# Designing an antibody against L-rhamnose mutarotase

The surface this antibody covers on Paenibacillus L-rhamnose mutarotase is mostly helical, with a few loop residues. It mixes acidic and basic side chains with prolines and aromatic rings.

Target sequence: MARASFVLRISPSNYESYVDRHKNVDPELLAAFGEAGLKSYSIYYYEGLLFAYMEADNLDDVFASLSNHPASHRWGDFMSDILHKWEDGNDSKRIEEVFQFTS

Starting antibody Fv: VH: QVQLQQWGAGLLKPSETLSLTCAVYGGSLSRDFWSWIRQPPGKGLEWIGEITASGSTYYNPSLKSRVTMSVDTSKNQFSLKVSSVTAADTAVYFCARQTYYEYGMDVWGKGTTVTVSS VL: QSVLTQPPSASGTPGQRVSISCSGSSSNIGKMSVWWYQQLPGTAPKLLIFYNDKRPSGVPDRFSGSKSGTSASLAISGLRSEDEADYYCAAVEASTSSNVFGTGTKVTVL

Folding the sequences together gives this model.
Amino acid sequence: MARASFVLRISPSNYESYVDRHKNVDPELLAAFGEAGLKSYSIYYYEGLLFAYMEADNLDDVFASLSNHPASHRWGDFMSDILHKWEDGNDSKRIEEVFQFTS
Amino acid sequence: QVQLQQWGAGLLKPSETLSLTCAVYGGSLSRDFWSWIRQPPGKGLEWIGEITASGSTYYNPSLKSRVTMSVDTSKNQFSLKVSSVTAADTAVYFCARQTYYEYGMDVWGKGTTVTVSS
Amino acid sequence: QSVLTQPPSASGTPGQRVSISCSGSSSNIGKMSVWWYQQLPGTAPKLLIFYNDKRPSGVPDRFSGSKSGTSASLAISGLRSEDEADYYCAAVEASTSSNVFGTGTKVTVL
């Protein structure tokens, strides 16, 4: 099982809007996650930072599938008014795993 | 409730550029997708493209080389340009809102008739 | 170059049920949801069905949609004279992220 984590940013004043938008995520986007092979996807918030965590058997296949999917493009555009971009123009930054335990 | 009003020149000569504008009332450009659709006389609907408030665009592949869309967030408007028009571009042109949550074009303008002389 | 194919016409008498088919492909209807639009004569289209089978507020429950495989269907039960209109299916073509309308069906109430 491969893993990846990302950090994103919003203004703290947009937290309630961020949560509200996730109450009714487009069913086509959720289906796209399943088709791409995404096994788990969680997002955690702390003081304007969003920590996303993903698991899949092959994350490169997941990223390739989702980057071309219409539902993924629509979600990105829909969220673009509150997600802050990093200096490279991306909404997210992949972060390093420093420890992992598996039973 | 959101309403759309559209305008632009209705009579063009071949090779001219079609330019249409759609104003949004009772809502904001943000969060939604703003589309143009056309309908030649007696024929079906053809999607032209969509644009977001941030300027992201998606165009019908058969028209992409001639189509440009833009937004003006300060005026709450979005616009369509179609370059190098021919008689085949004669149609009624509609603007529409495509909401993320209702998953369709739920608000439409009344249409602008565009005629390209032959 | 995606096309959603509909019969050019359908008809029924008041009270009957009319069905309209919409044929697509694995890269549009087979992968994405279907919308339906009603266009009364001389007017702009109106959203009738979204997400295959859901109705916006104000659309009567005698309109219903369904999807199976690469095809979709709109049914009008209890046909009324005001249902005389053109009907269009629509879906996203996943390979191009573009919306595609069906060829349209004129419904006549006899």

All structures here are predicted, and every binding outcome is computed from their interfaces rather than measured. The prefixes H: and L: mark the antibody's heavy and light chains, and residues without a prefix belong to the target. Numbering is sequential along each chain. Each candidate makes one replacement in the reference, the best design so far.

## 1. L:Ser33 to Ala

In CDR-L1, L:Ser33 rests against Glu28 and forms both side-chain and backbone hydrogen bonds with it. What happens with alanine here?

Predicted affinity decreases sharply, and the candidate cannot be placed reliably on the target. Alanine probably suffers because it gives up the hydroxyl that bonds to Glu28 and offers no extra surface in return.

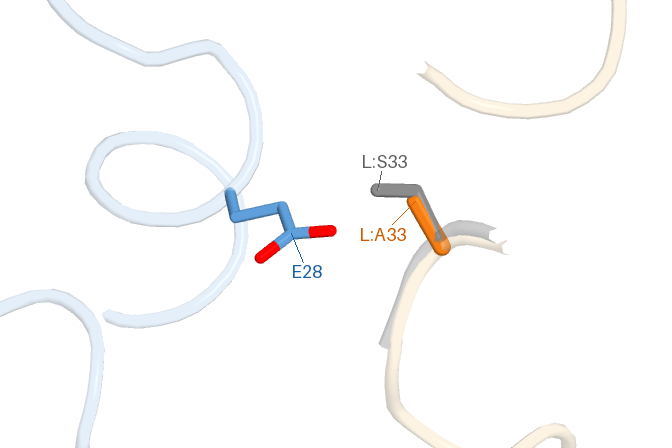
L:Ser33 to Ala is overlaid on the reference pose, with the old side chain gray, the new one orange and target Glu28 blue. The close-ups each come from a single predicted structure, whose polar contacts are dashed; only those that persist from model to model count as bonds in the text.

## 2. H:Phe33 to His

The ring of H:Phe33, in CDR-H1, lies against Arg74 and Asp77. How does a smaller, more polar ring fare?

The replacement is predicted to diminish binding greatly. No dependable binding arrangement emerges, so the new contacts are unknown. One plausible reading is that the carbon portions of these charged target residues suit a broad, nonpolar face.

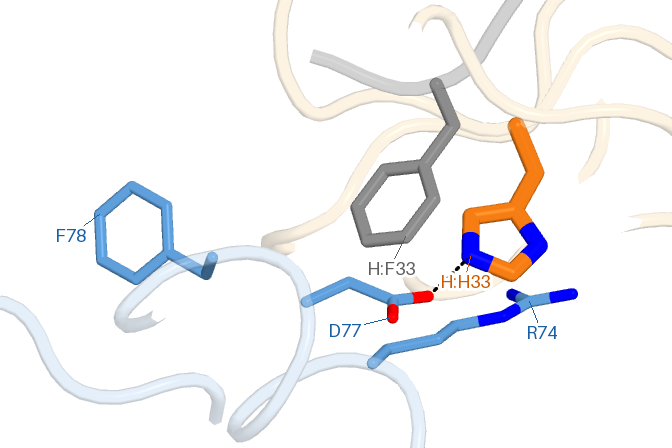
H:Phe33 to His is shown with Arg74, Asp77 and Phe78.

## 3. H:Thr52 to Phe

H:Thr52, in CDR-H2, touches Asp77. What does a large aromatic side chain do in its place?

Predicted affinity increases, and this candidate becomes the reference. H:Phe52 keeps the Asp77 contact and also reaches Phe78. Elsewhere, H:Arg31 gains contact with Arg21 and L:Lys31 with Glu35, while H:Glu50 loses its salt bridge to Arg74. The added packing, including that between the two aromatic residues, likely outweighs the lost charge pair.

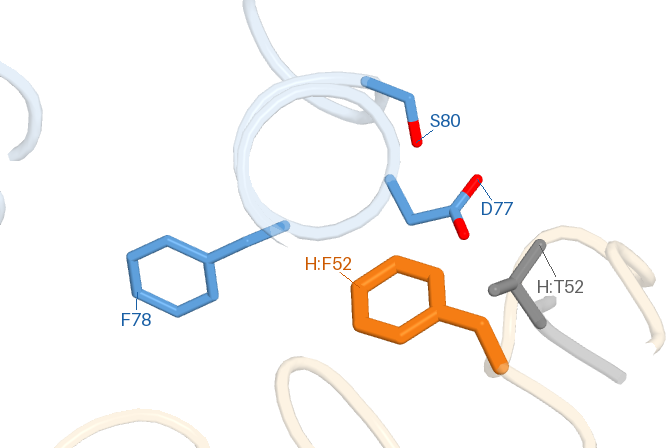
H:Thr52 to Phe appears beside Asp77, Phe78 and Ser80.

## 4. L:Met32 to Lys

L:Met32, in CDR-L1, nestles against Glu28, His69 and Pro70. What follows when it becomes lysine, similarly long but positively charged?

A large decrease in predicted affinity follows, with no trustworthy model of the complex. Although Glu28 is a potential charge partner, the cost of stripping water from lysine in a packed site may exceed any attraction.

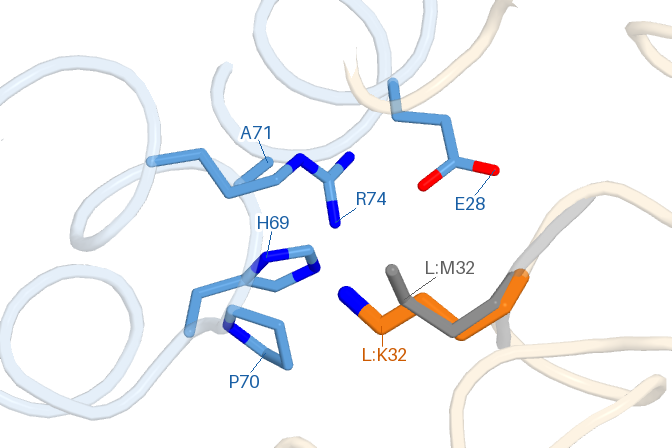
L:Met32 to Lys is overlaid on the reference pose near Glu28, His69 and Pro70.

## 5. L:Val92 to Trp

L:Val92 is one of the CDR-L3 residues touching Pro70. How does the interface respond to tryptophan here?

This replacement is predicted to diminish binding severely, and the antibody's placement becomes uncertain. Both side chains are hydrophobic, so size and shape are the likelier problem: the double ring may not fit among the residues gathered around Pro70.

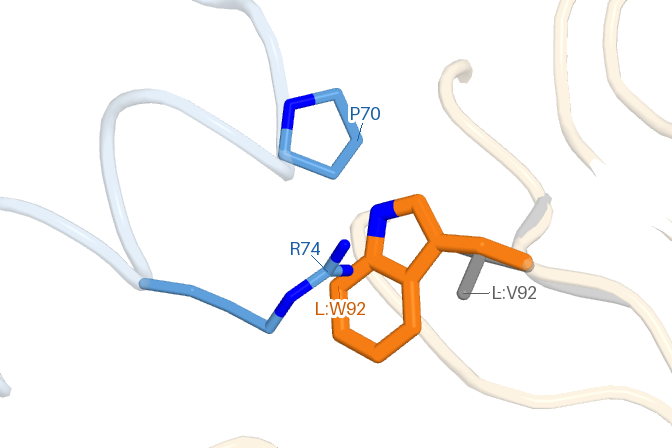
L:Val92 to Trp is overlaid on the reference pose beside Pro70 and Arg74.

## 6. H:Phe33 to Lys

H:Phe33 contacts both the basic Arg74 and the acidic Asp77. What is the effect of putting lysine next to this pair?

Predicted affinity decreases steeply. H:Lys33 brings its positive charge close to Arg74, and the ring's packing disappears. Other contacts shift: salt bridges form from H:Glu50 to Arg74 and from H:Arg31 to Asp20, but H:Arg31 leaves Arg21 and Phe78, and H:Tyr58 leaves His73. Repulsion and lost packing apparently cost more than the new bridges return.

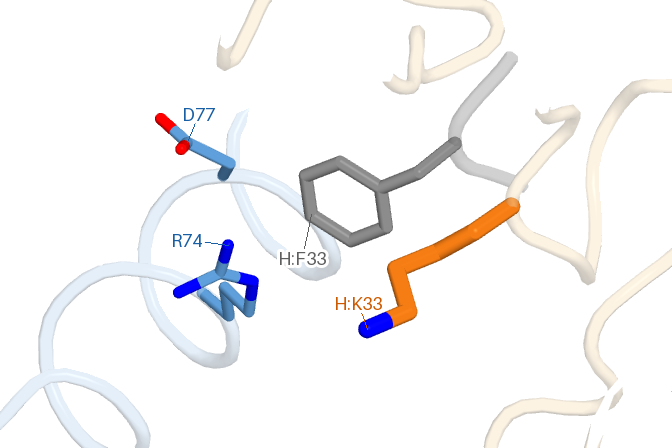
H:Phe33 to Lys is drawn with Arg74 and Asp77.

## 7. H:Tyr100 to Phe

In CDR-H3, H:Tyr100 sits against Asp26, Arg74, Trp75 and Phe78. What comes of removing just its hydroxyl?

The change is predicted to diminish binding. H:Phe100 touches the same residues, and only the contact between H:Arg31 and Arg21 is lost, so the contacts do not readily explain the result. The hydroxyl may suit these partly charged surroundings.

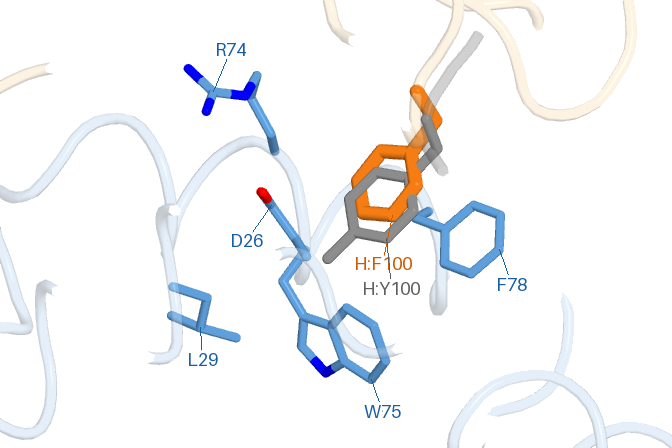
H:Tyr100 to Phe is shown among Asp26, Arg74, Trp75 and Phe78.

## 8. L:Met32 to His

The flexible side chain of L:Met32 meets Glu28, His69 and Pro70. How does histidine compare?

Predicted affinity decreases by a wide margin, and the modelling settles on no convincing complex. Histidine, like lysine, is more polar than methionine, which suggests that this site accommodates polar groups poorly.

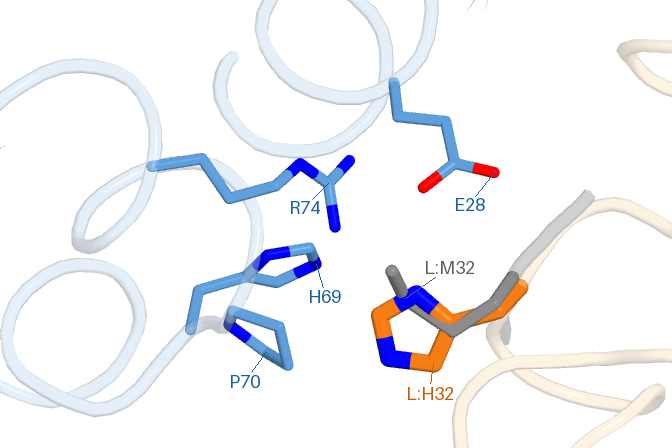
L:Met32 to His is overlaid on the reference pose with Glu28, His69, Pro70 and Arg74.

## 9. L:Ser97 to Lys

In the reference, L:Ser97 of CDR-L3 touches Pro70 and hydrogen-bonds to His73. What does lysine do here?

It is predicted to diminish binding strongly. Without a reliable structure, the cause can only be inferred: a long, charged side chain may crowd Pro70 and be unable to reproduce serine's short reach to His73.

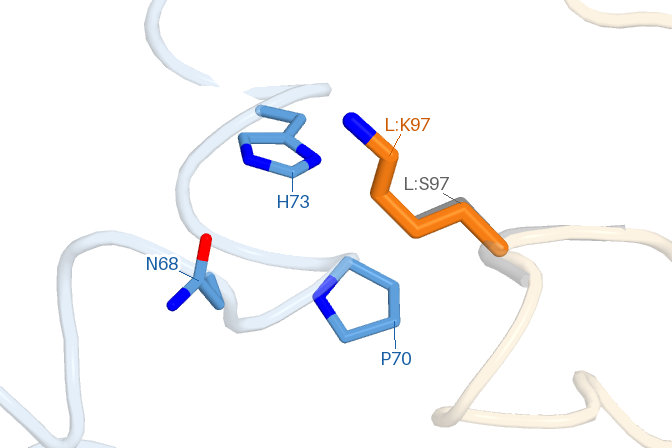
L:Ser97 to Lys is overlaid on the reference pose near Asn68, Pro70 and His73.

## 10. L:Ser33 to Phe

L:Ser33 engages Glu28 through packing and through side-chain and backbone hydrogen bonds. What happens when phenylalanine takes its place?

The replacement is predicted to boost binding and joins H:Phe52 in the new reference. L:Phe33 loses the side-chain hydrogen bond but keeps the backbone one, and its ring spreads across Pro27, Glu28 and Ala31. Contacts from L:Tyr51 to Glu28 and from H:Arg31 to Arg21 drop away. The wider nonpolar contact seems to repay the loss of the hydroxyl, as alanine cannot.

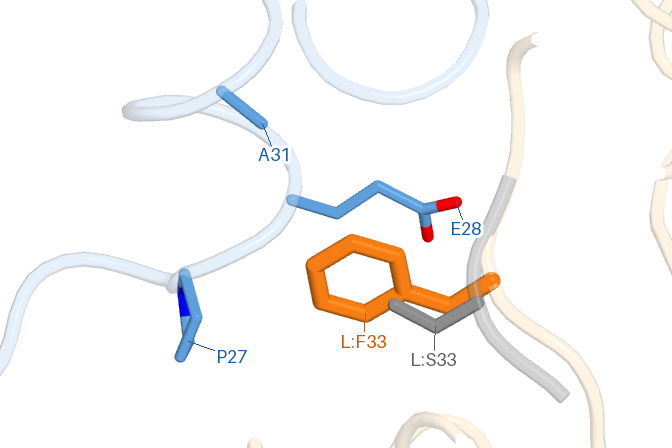
L:Ser33 to Phe appears with Pro27, Glu28 and Ala31.

## 11. H:Tyr58 to Leu

H:Tyr58, in CDR-H2, leans on His73 and hydrogen-bonds to Asp77. How does a candidate with leucine perform?

Its predicted affinity decreases. H:Leu58 makes no consistent contact with the target, probably because it is shorter and has no hydroxyl. The salt bridges from H:Arg31 to Asp81 and from L:Lys31 to Glu35 also vanish, as does the hydrogen bond from L:Ser97 to His73.

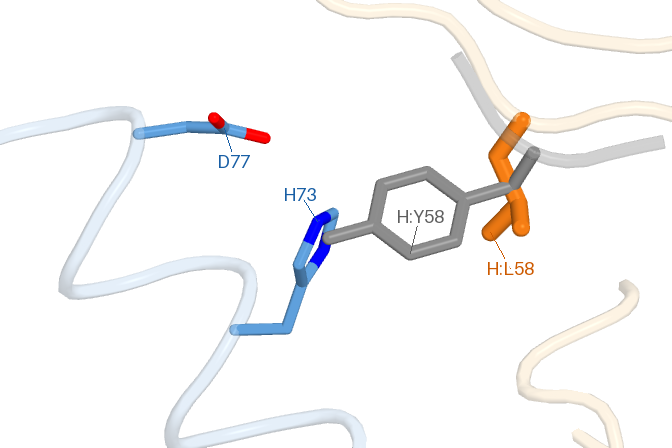
H:Tyr58 to Leu is drawn beside His73 and Asp77.

## 12. L:Phe33 to His

L:Phe33 covers Pro27, Glu28 and Ala31, with a backbone hydrogen bond to Glu28. What results from exchanging its ring for histidine's?

The exchange is predicted to diminish binding greatly. L:His33 keeps the backbone bond and adds a side-chain hydrogen bond to Glu28, yet no longer touches Pro27 or Ala31. Covering those nonpolar residues appears to be worth more than the added bond.

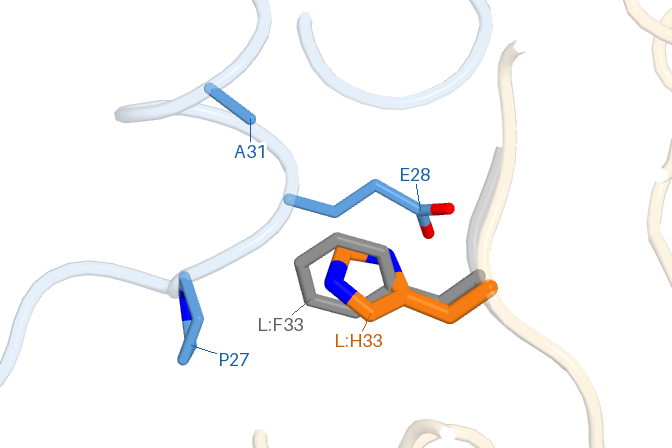
L:Phe33 to His is shown against Pro27, Glu28 and Ala31.

## 13. L:Ser97 to Thr

L:Ser97 lies beside Pro70 and hydrogen-bonds to His73. What does threonine's extra methyl group do?

Predicted affinity stays about level, and the reference is retained. L:Thr97 still touches Pro70 but lacks the bond to His73. H:Arg31 trades its Asp81 salt bridge for contact with Arg21, and H:Tyr101 leaves Asn24. Taken with the lysine result, this suggests that being small and uncharged matters more here than the hydrogen bond.

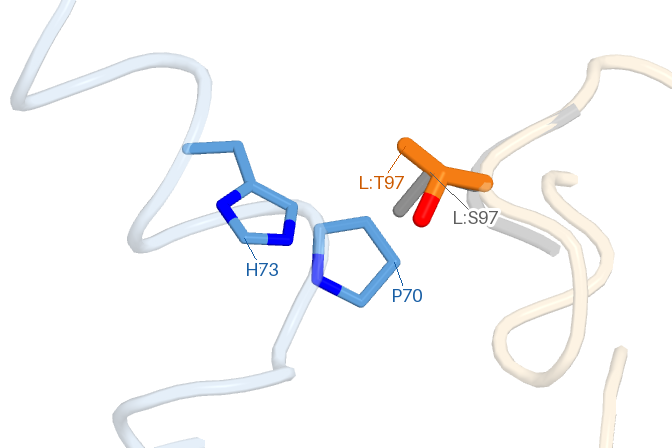
L:Ser97 to Thr appears next to Pro70 and His73.

## 14. L:Phe33 to Leu

The aromatic face of L:Phe33 spans Pro27, Glu28 and Ala31. How does leucine, nonpolar and branched, compare?

Predicted affinity decreases, though less than with histidine. L:Leu33 preserves the Pro27 and Glu28 contacts and the backbone hydrogen bond, but misses Ala31, and L:Ser97 loses its bond to His73. Leucine likely has suitable chemistry but too little reach.

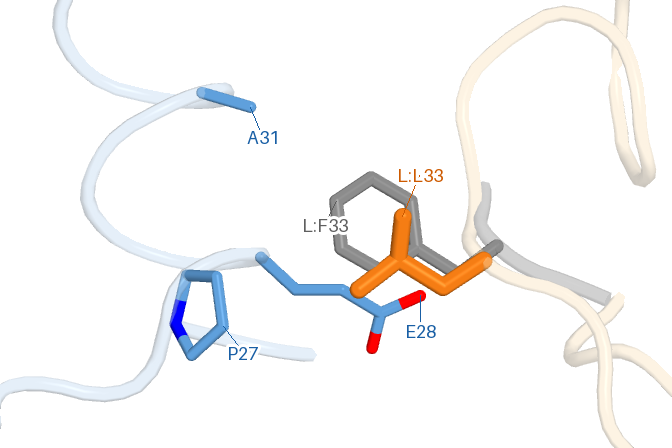
L:Phe33 to Leu is drawn with Pro27, Glu28 and Ala31.

## 15. L:Met32 to Val

L:Met32 extends to Glu28, His69 and Pro70. What happens with the shorter valine?

Predicted binding is essentially unchanged, so methionine stays. L:Val32 touches only Pro70. Its neighbour L:Lys31 gains packing and a backbone hydrogen bond with His69 while losing its Glu35 salt bridge. The H:Arg31 bridge to Asp81 and the L:Ser97 contact with Pro70 also go. Unlike lysine or histidine, valine keeps the position nonpolar, which may be enough when the loop can adjust.

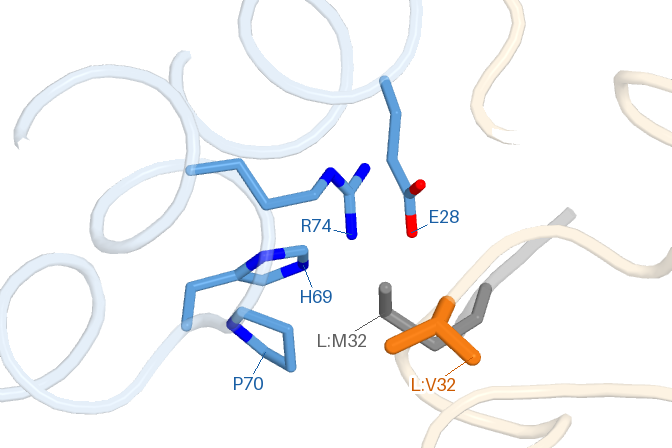
L:Met32 to Val is shown with Glu28, His69, Pro70 and Arg74.

## The best design and what the target favors

The best design is candidate 10, carrying H:Thr52 to Phe and L:Ser33 to Phe. Its predicted affinity is far higher than that of the starting antibody, and its interface is modelled with moderate confidence.

Final sequence: VH: QVQLQQWGAGLLKPSETLSLTCAVYGGSLSRDFWSWIRQPPGKGLEWIGEIFASGSTYYNPSLKSRVTMSVDTSKNQFSLKVSSVTAADTAVYFCARQTYYEYGMDVWGKGTTVTVSS VL: QSVLTQPPSASGTPGQRVSISCSGSSSNIGKMFVWWYQQLPGTAPKLLIFYNDKRPSGVPDRFSGSKSGTSASLAISGLRSEDEADYYCAAVEASTSSNVFGTGTKVTVL

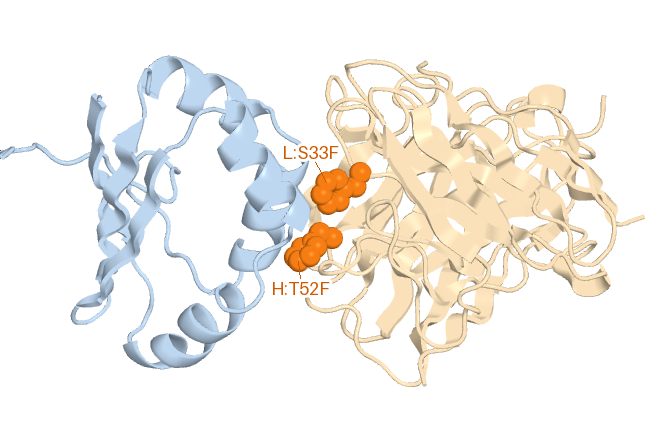
The final complex shows the target in pale blue and the antibody in pale orange, with the H:Phe52 and L:Phe33 side chains as orange spheres.

The predictions favor aromatic side chains over the target helix that bears His73, Arg74, Asp77 and Phe78. Phenylalanine is preferred at H:33 and H:52, and tyrosine at H:58, where it bonds to Asp77, and at H:100, where the hydroxyl's role is unclear.

On the light chain, they favor phenylalanine at L:33, broad enough to cover Pro27 and Ala31 while the backbone bond to Glu28 holds. Around Pro70, they favor more modest side chains: nonpolar methionine or valine at L:32, valine at L:92, and serine or threonine at L:97.

For predicted binding, the choices to avoid are lysine at H:33, L:32 or L:97, histidine at H:33, L:32 or L:33, and the bulk of tryptophan at L:92. Side chains that lose their reach, such as alanine or leucine at L:33 and leucine at H:58, are also disfavored. Despite its many charges, this surface appears to reward well-fitted packing more than added charge or polarity.